The target was the CHC2 zinc finger domain-containing protein from Eubacterium callanderi.

Target sequence: MTTKEKADLIKASLTMRELLGMYGLARNSRHNRIPCPIHDGKDRNFSFTDFGFKCFVCGAEGGLVHFVELYRGLSFEAALEEINGRFRLWEDYPELESVESSRNQHKKDS

Starting minibinder sequence: SWRELLRALERLIRRVPRNSRLAIRARRLYRALKRTAAAVEKGRSEEADWFALVLDRARGTISVLERRLQ

Computed backbone of the complex, before any changes:
Amino acid sequence: MTTKEKADLIKASLTMRELLGMYGLARNSRHNRIPCPIHDGKDRNFSFTDFGFKCFVCGAEGGLVHFVELYRGLSFEAALEEINGRFRLWEDYPELESVESSRNQHKKDS
Amino acid sequence: SWRELLRALERLIRRVPRNSRLAIRARRLYRALKRTAAAVEKGRSEEADWFALVLDRARGTISVLERRLQ
């Protein structure tokens, strides 16, 4: 898989809440707001949706992979591999089959 | 263009297993694209950053779905 394909799969498969959860973040976030983990703020200025984040104080913003780049200080490629280490997405990639494809998978047995 | 993405997403969602993670996420994305696009069209410029992220996500998700369904 290319890096773009890996990034697209991550973005299609996960929410920001699930991603933040791998670091123990956002467990008590009622309105999708937490203290910013990027600039280590105390006020709830880090806002997120299913798709991305924005901090209104330090200006950090982006999608799932970029959060890991900033939070962990990783390259884009290393961030992809860290996310996959937790969620194992490209090991499970064939499981995201169409309904038609899943019917054909059983022809071989017996 | 976002209307074309919305139509493409709707068509592709119907072709994947209904309860799969990908289908559930794609339906949420469909609703978010519709909501953020409508907000931006009504002049709510504060939604522009979220609309851009959702557009990018929609293009990527369509790509993933298309590869799956070939």

Every structure and binding outcome here was computed, and nothing was measured.

## Trial 1: L29F

We began in the binder's second helix, where Leu29 rested against the target's Phe51, and the replacement was L29F. The variant was predicted to bind the target far worse. It had no reliable bound arrangement for us to inspect, but a rigid aromatic ring may have been too large for the space beside that target phenylalanine.

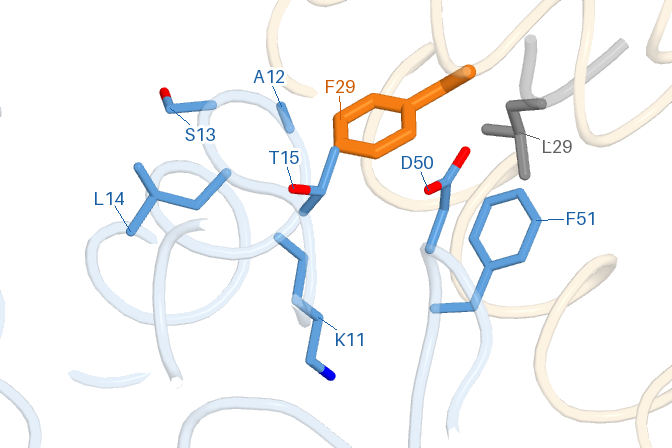
L29F, with the old side chain gray, the new one orange and target residues, including Asp50 and Phe51, blue. In every panel, a dashed line is a polar contact in that particular model; the text goes by what most predictions agree on, which may be fewer bonds.

## Trial 2: R21Q, R25Q and V64Y

Next came R21Q, R25Q and V64Y together. Both binder arginines had formed salt bridges with the target's Glu18, while Val64, in the binder's third helix, lay against target residues Asp8, Leu9 and Ala12. With these replacements, the modelled binder held the target less firmly. Its placement was uncertain, so lost charge pairing and an oversized tyrosine both remained possible causes.

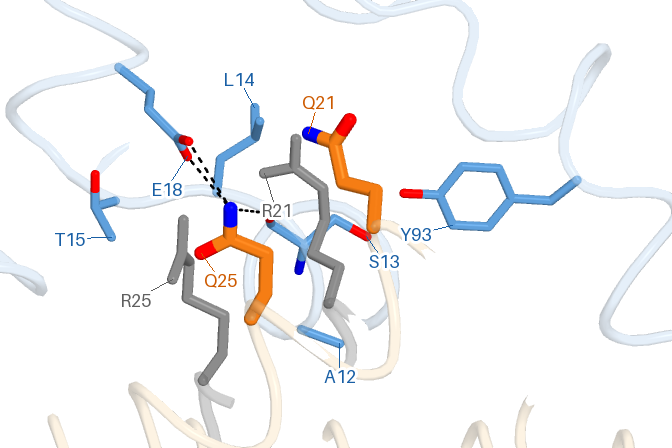
R21Q and R25Q near the target's Ser13, Thr15 and Glu18.

## Trial 3: R68N

Near the end of the binder's third helix, R68N replaced an arginine that touched the target's Leu96. With R68N, the binder was expected to bind less tightly. No dependable picture of the complex emerged, though asparagine may have been too short to reach that target loop.

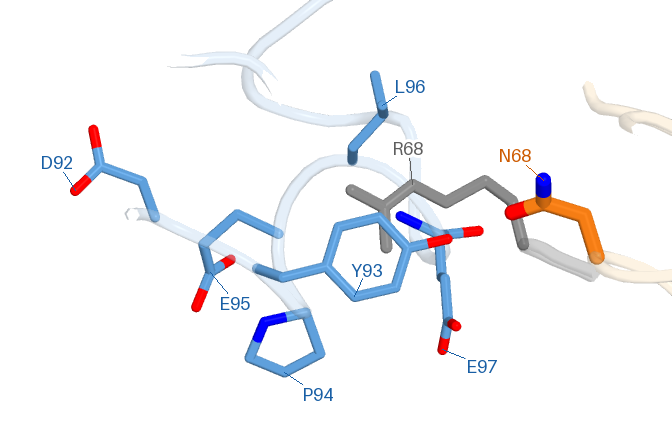
R68N beside the target's Tyr93, Glu95 and Leu96.

## Trial 4: L22K, L53F and D56N

This trial combined L22K, L53F and D56N. The binder's Leu22 had touched target Ala12, its Leu53 had met target Gly62, and its Asp56 had paired with target Lys11. The variant bound far worse in the prediction, and could not be placed with confidence. Charge at a nonpolar contact, added bulk or a missing salt bridge could each have contributed.

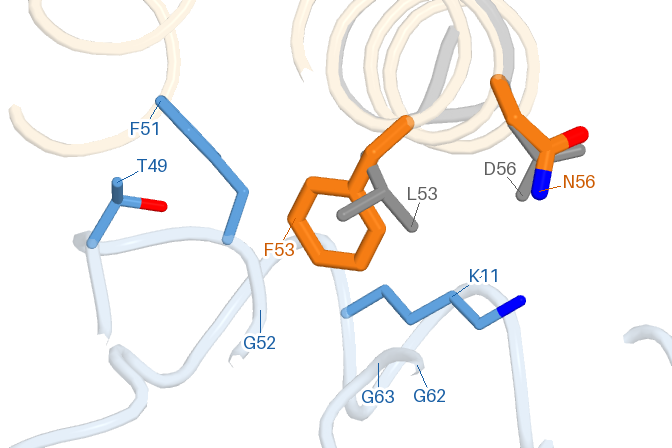
L53F and D56N, laid onto the earlier design's pose, near the target's Lys11, Phe51 and Gly62.

## Trial 5: T61V

T61V exchanged a hydroxyl for a methyl group where the binder's third helix met the target's Ala12. With T61V, the binder was predicted to hold the target far less firmly. The two side chains are nearly the same size, so the hydroxyl may have mattered, but there was no trustworthy arrangement to show why.

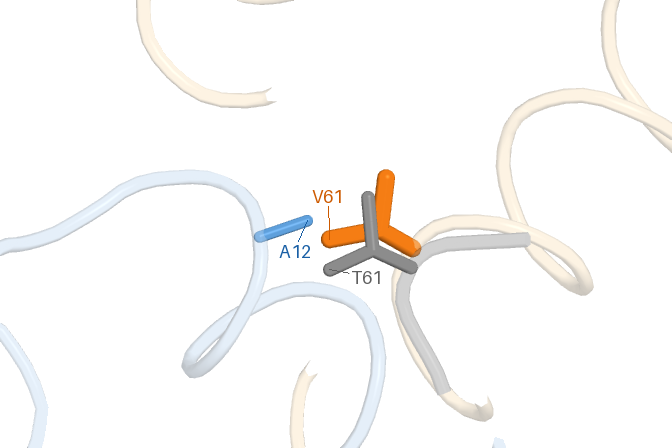
T61V opposite the target's Ala12.

## Trial 6: G60A

One position earlier, G60A added a methyl group to a binder glycine that only grazed the target's Asp8. With G60A, the binder was expected to bind far more tightly. The alanine settled against target Asp8 and Lys11. Nearby, the binder's Asp56 gained close contact with that lysine, and its Arg57 gained a hydrogen bond to the backbone of target Leu14.

The methyl probably filled a small gap, and alanine also favors a helix more than glycine does. This variant became the parent sequence, the one on which further replacements were made.

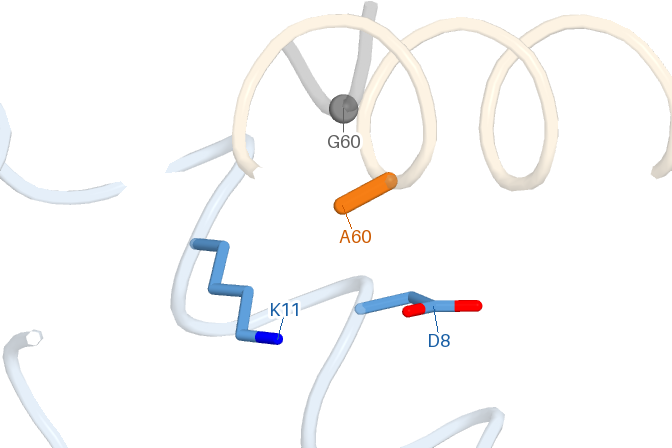
G60A beside the target's Asp8 and Lys11.

## Trial 7: I24R, R57E and R67F

Then came I24R, R57E and R67F. The binder's Ile24 had no lasting target contact, and its Arg67 touched target Glu5. Its Arg57 lay against target Lys11 and Phe51 and made hydrogen bonds to the target backbone at Lys11, Leu14 and Asp50. The variant was computed to bind worse.

The binder shifted, and its Glu57 kept the packing but lost the hydrogen bonds, which a carboxylate cannot donate. Its Phe67 only brushed target Glu97, and its Arg24 found no steady partner. The lost contacts plausibly mattered, but no single replacement could be blamed.

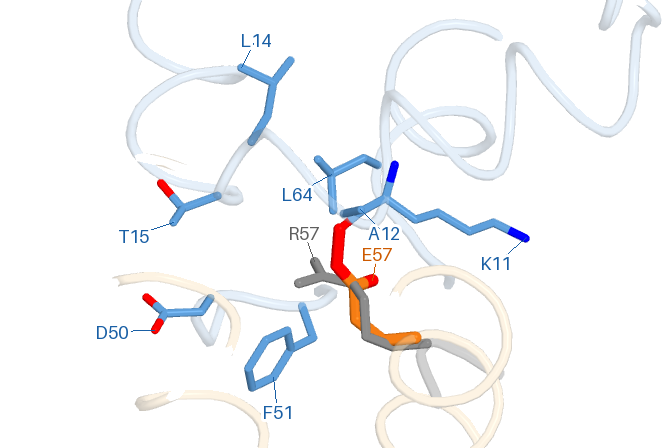
R57E among the target's Lys11, Leu14, Asp50 and Phe51.

## Trial 8: L53F, V54R and D56N

L53F, V54R and D56N all fell in the binder's third helix. The leucine had met target Gly52 and Gly62, the valine had touched target Phe51, and the aspartate had formed a salt bridge with target Lys11. With these replacements, the modelled binder held the target far less firmly.

The new ring also reached target Phe51 and Phe53, and the new arginine stayed against Phe51, but the asparagine scarcely met the lysine. Farther away, binder Arg21 lost its bridge to target Glu18. Lost charge pairs, or a charge at a hydrophobic contact, may have outweighed the broader packing.

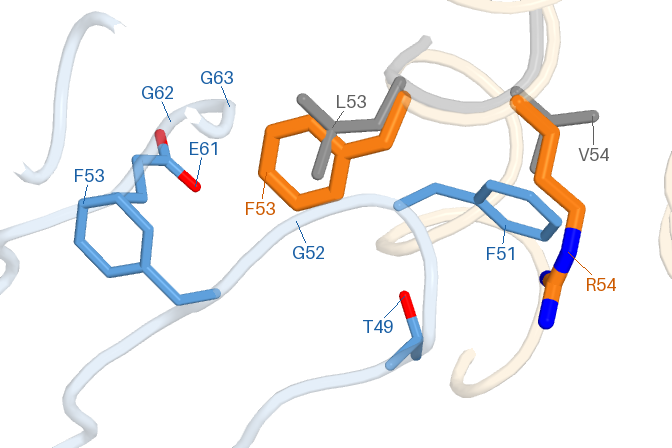
L53F and V54R near the target's Phe51, Gly52, Phe53 and Gly62.

## Trial 9: R25K, A60N and R67L

Here the replacements were R25K, A60N and R67L. In the parent sequence, Arg25 paired with target Glu18, Ala60 sat against target Asp8 and Lys11, and Arg67 touched target Glu5. The resulting binder was expected to bind about as tightly.

Its Lys25 made hydrogen bonds to the target backbone at Lys11 and Leu14, and its Asn60 did so at Asp8. However, its Leu67 had no steady contact, and its Asp56 lost the bridge to target Lys11. Gains and losses may have cancelled, and the parent sequence stayed.

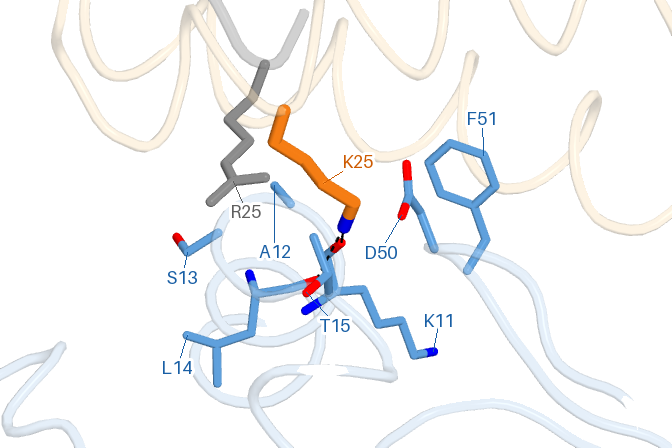
R25K near the target's Lys11, Leu14, Thr15 and Phe51.

## Trial 10: R28D

R28D reversed a charge in the binder's second helix, at a position with no persistent target contact. The R28D variant was predicted to bind better, and it became the parent sequence. The aspartate had no steady partner either, so the contacts did not explain the gain. One possibility was reduced repulsion within an arginine-rich helix.

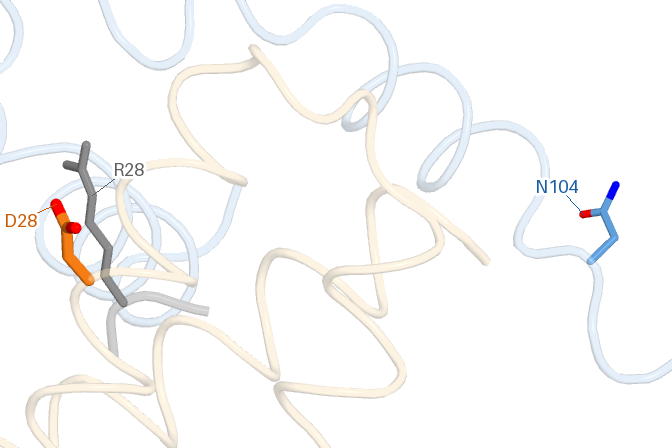
R28D with the target's Asn104.

## Trial 11: N19R

N19R put a positive charge in the loop before the binder's second helix, where the asparagine had no regular contact with the target. With N19R, the modelled binder held the target about as firmly. The arginine also stayed free, probably explaining the lack of effect, and the variant was set aside.

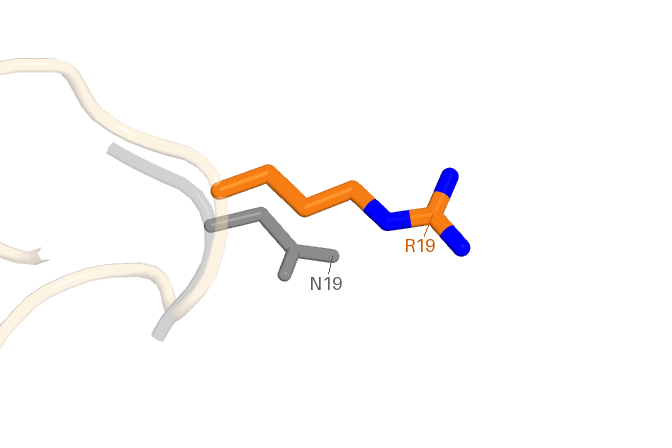
N19R, with no target residue close enough to draw.

## Trial 12: S20P

Next door, S20P replaced another binder loop residue that lacked a steady target partner. With S20P, the binder was expected to bind about as tightly. Proline added no contact, and the loop apparently tolerated its restricted backbone. The parent sequence kept its serine.

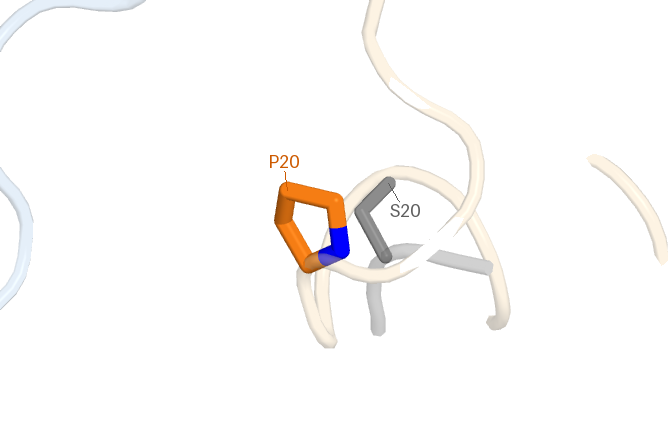
S20P, with no target residue within drawing distance.

## Trial 13: N19R, A52R and R57T

N19R returned, now with A52R and R57T. The binder's Asn19 and Ala52 had no lasting target contacts, whereas its Arg57 touched target Lys11 and Phe51 and hydrogen-bonded to the target backbone. The variant was predicted to bind better, and all three replacements entered the parent sequence.

The binder's Arg52 formed a salt bridge with target Glu61, its Thr57 kept only the contact with target Phe51, and its Arg19 remained free. Its Arg25 switched partners from target Glu18 to Asp50. Since N19R alone had changed little, the new charge pairs were a plausible cause, although A52R and R57T were never separated.

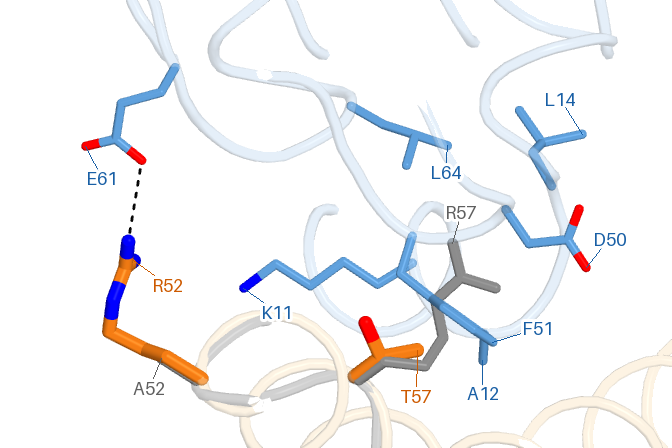
A52R and R57T near the target's Lys11, Asp50, Phe51 and Glu61.

## Trial 14: A60S

A60S added a hydroxyl to the binder alanine nestled against the target's Asp8 and Lys11. With A60S, the binder was computed to hold the target about as firmly. Serine preserved those contacts and hydrogen-bonded to the aspartate, perhaps gaining only enough to offset shedding water and its weaker taste for helices. Alanine was retained.

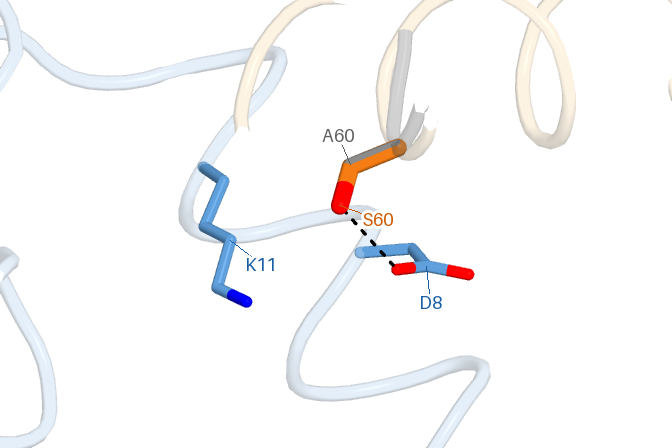
A60S beside the target's Asp8 and Lys11, with the old binder laid onto the new pose.

## Trial 15: R21I

R21I removed a binder arginine that paired with target Glu18 and hydrogen-bonded to the backbone of target Ser13. With R21I, the binder was expected to bind about as tightly.

The isoleucine lay against target Glu95 and Val99, and its backbone bonded to the target's at Glu95 and Glu97. Binder Arg19 and Leu22 engaged the same stretch, but binder Arg25 and Arg52 lost their salt bridges. It looked like an even trade, and the parent sequence stood.

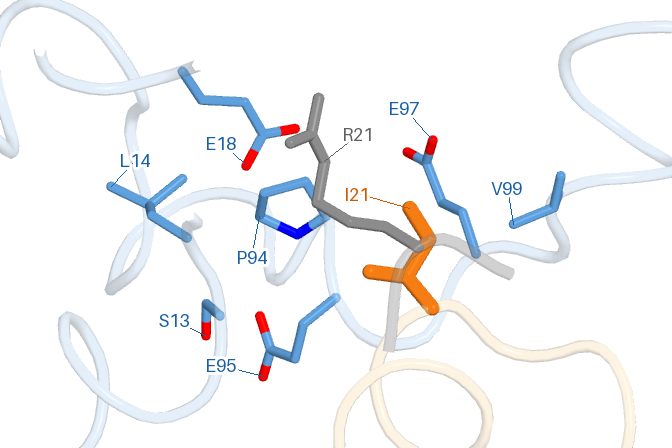
R21I with the target's Ser13, Glu18, Glu95, Glu97 and Val99.

## Trial 16: R21K, V64L and R67H

This trial joined R21K, V64L and R67H. The binder's Arg21 had engaged target Ser13 and Glu18, and its Val64 had covered target Asp8, Leu9 and Ala12. Its Arg67 had paired with target Glu5 and touched target Leu96. The variant was predicted to bind worse.

The lysine kept only the bridge to target Glu18, the leucine touched only target Leu9, and the histidine had no steady partner. Binder Arg25 also lost its bridge to target Asp50, while binder Arg68 gained one to target Glu95. The thinner contact along the target helix probably cost more than that bridge returned.

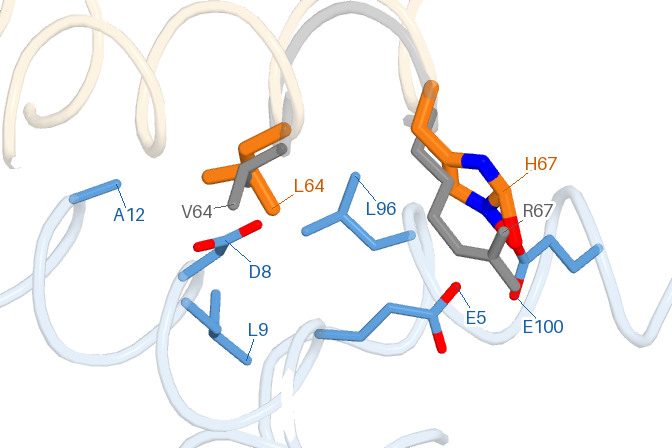
V64L and R67H near the target's Glu5, Asp8, Leu9 and Ala12.

## The resulting design

The best design came from trial 13. It carried N19R, R28D, A52R, R57T and G60A, had a confidently modelled interface, and was predicted to bind far better than the start.

Final sequence: SWRELLRALERLIRRVPRRSRLAIRARDLYRALKRTAAAVEKGRSEEADWFRLVLDTARATISVLERRLQ

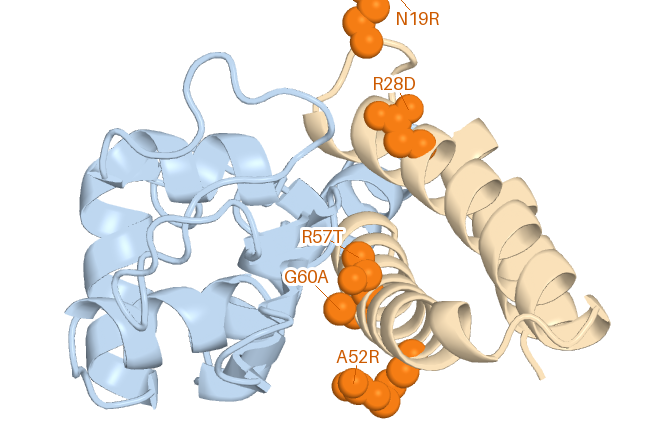
The whole final complex, with the target pale blue, the binder pale orange and side chains that differ from the start as orange spheres.

So what did this target want? Along its helix bearing Asp8, Lys11 and Ala12, the predictions favored compact binder side chains: alanine or serine over glycine at 60, and threonine over valine at 61. Valine fitted at 64, though larger residues there were tried only in combinations. Around target Phe51, the favored binder used Leu29, Ala32, Val54 and Thr57, with its Trp50 and Leu53 on the neighboring target strands.

Complementary charges surrounded those contacts. Binder arginines at 21, 25, 52 and 67 met target Glu18, Asp50, Glu61 and Glu5, respectively, while binder aspartates at 49 and 56 met target Lys54 and Lys11. Position 21 also accepted isoleucine, and aspartate was preferred to arginine at 28 for no visible reason.

The predictions argued most directly against phenylalanine at binder position 29, valine at 61 and asparagine at 68. More tentatively, they discouraged L53F with D56N, a pair only ever tried alongside another replacement.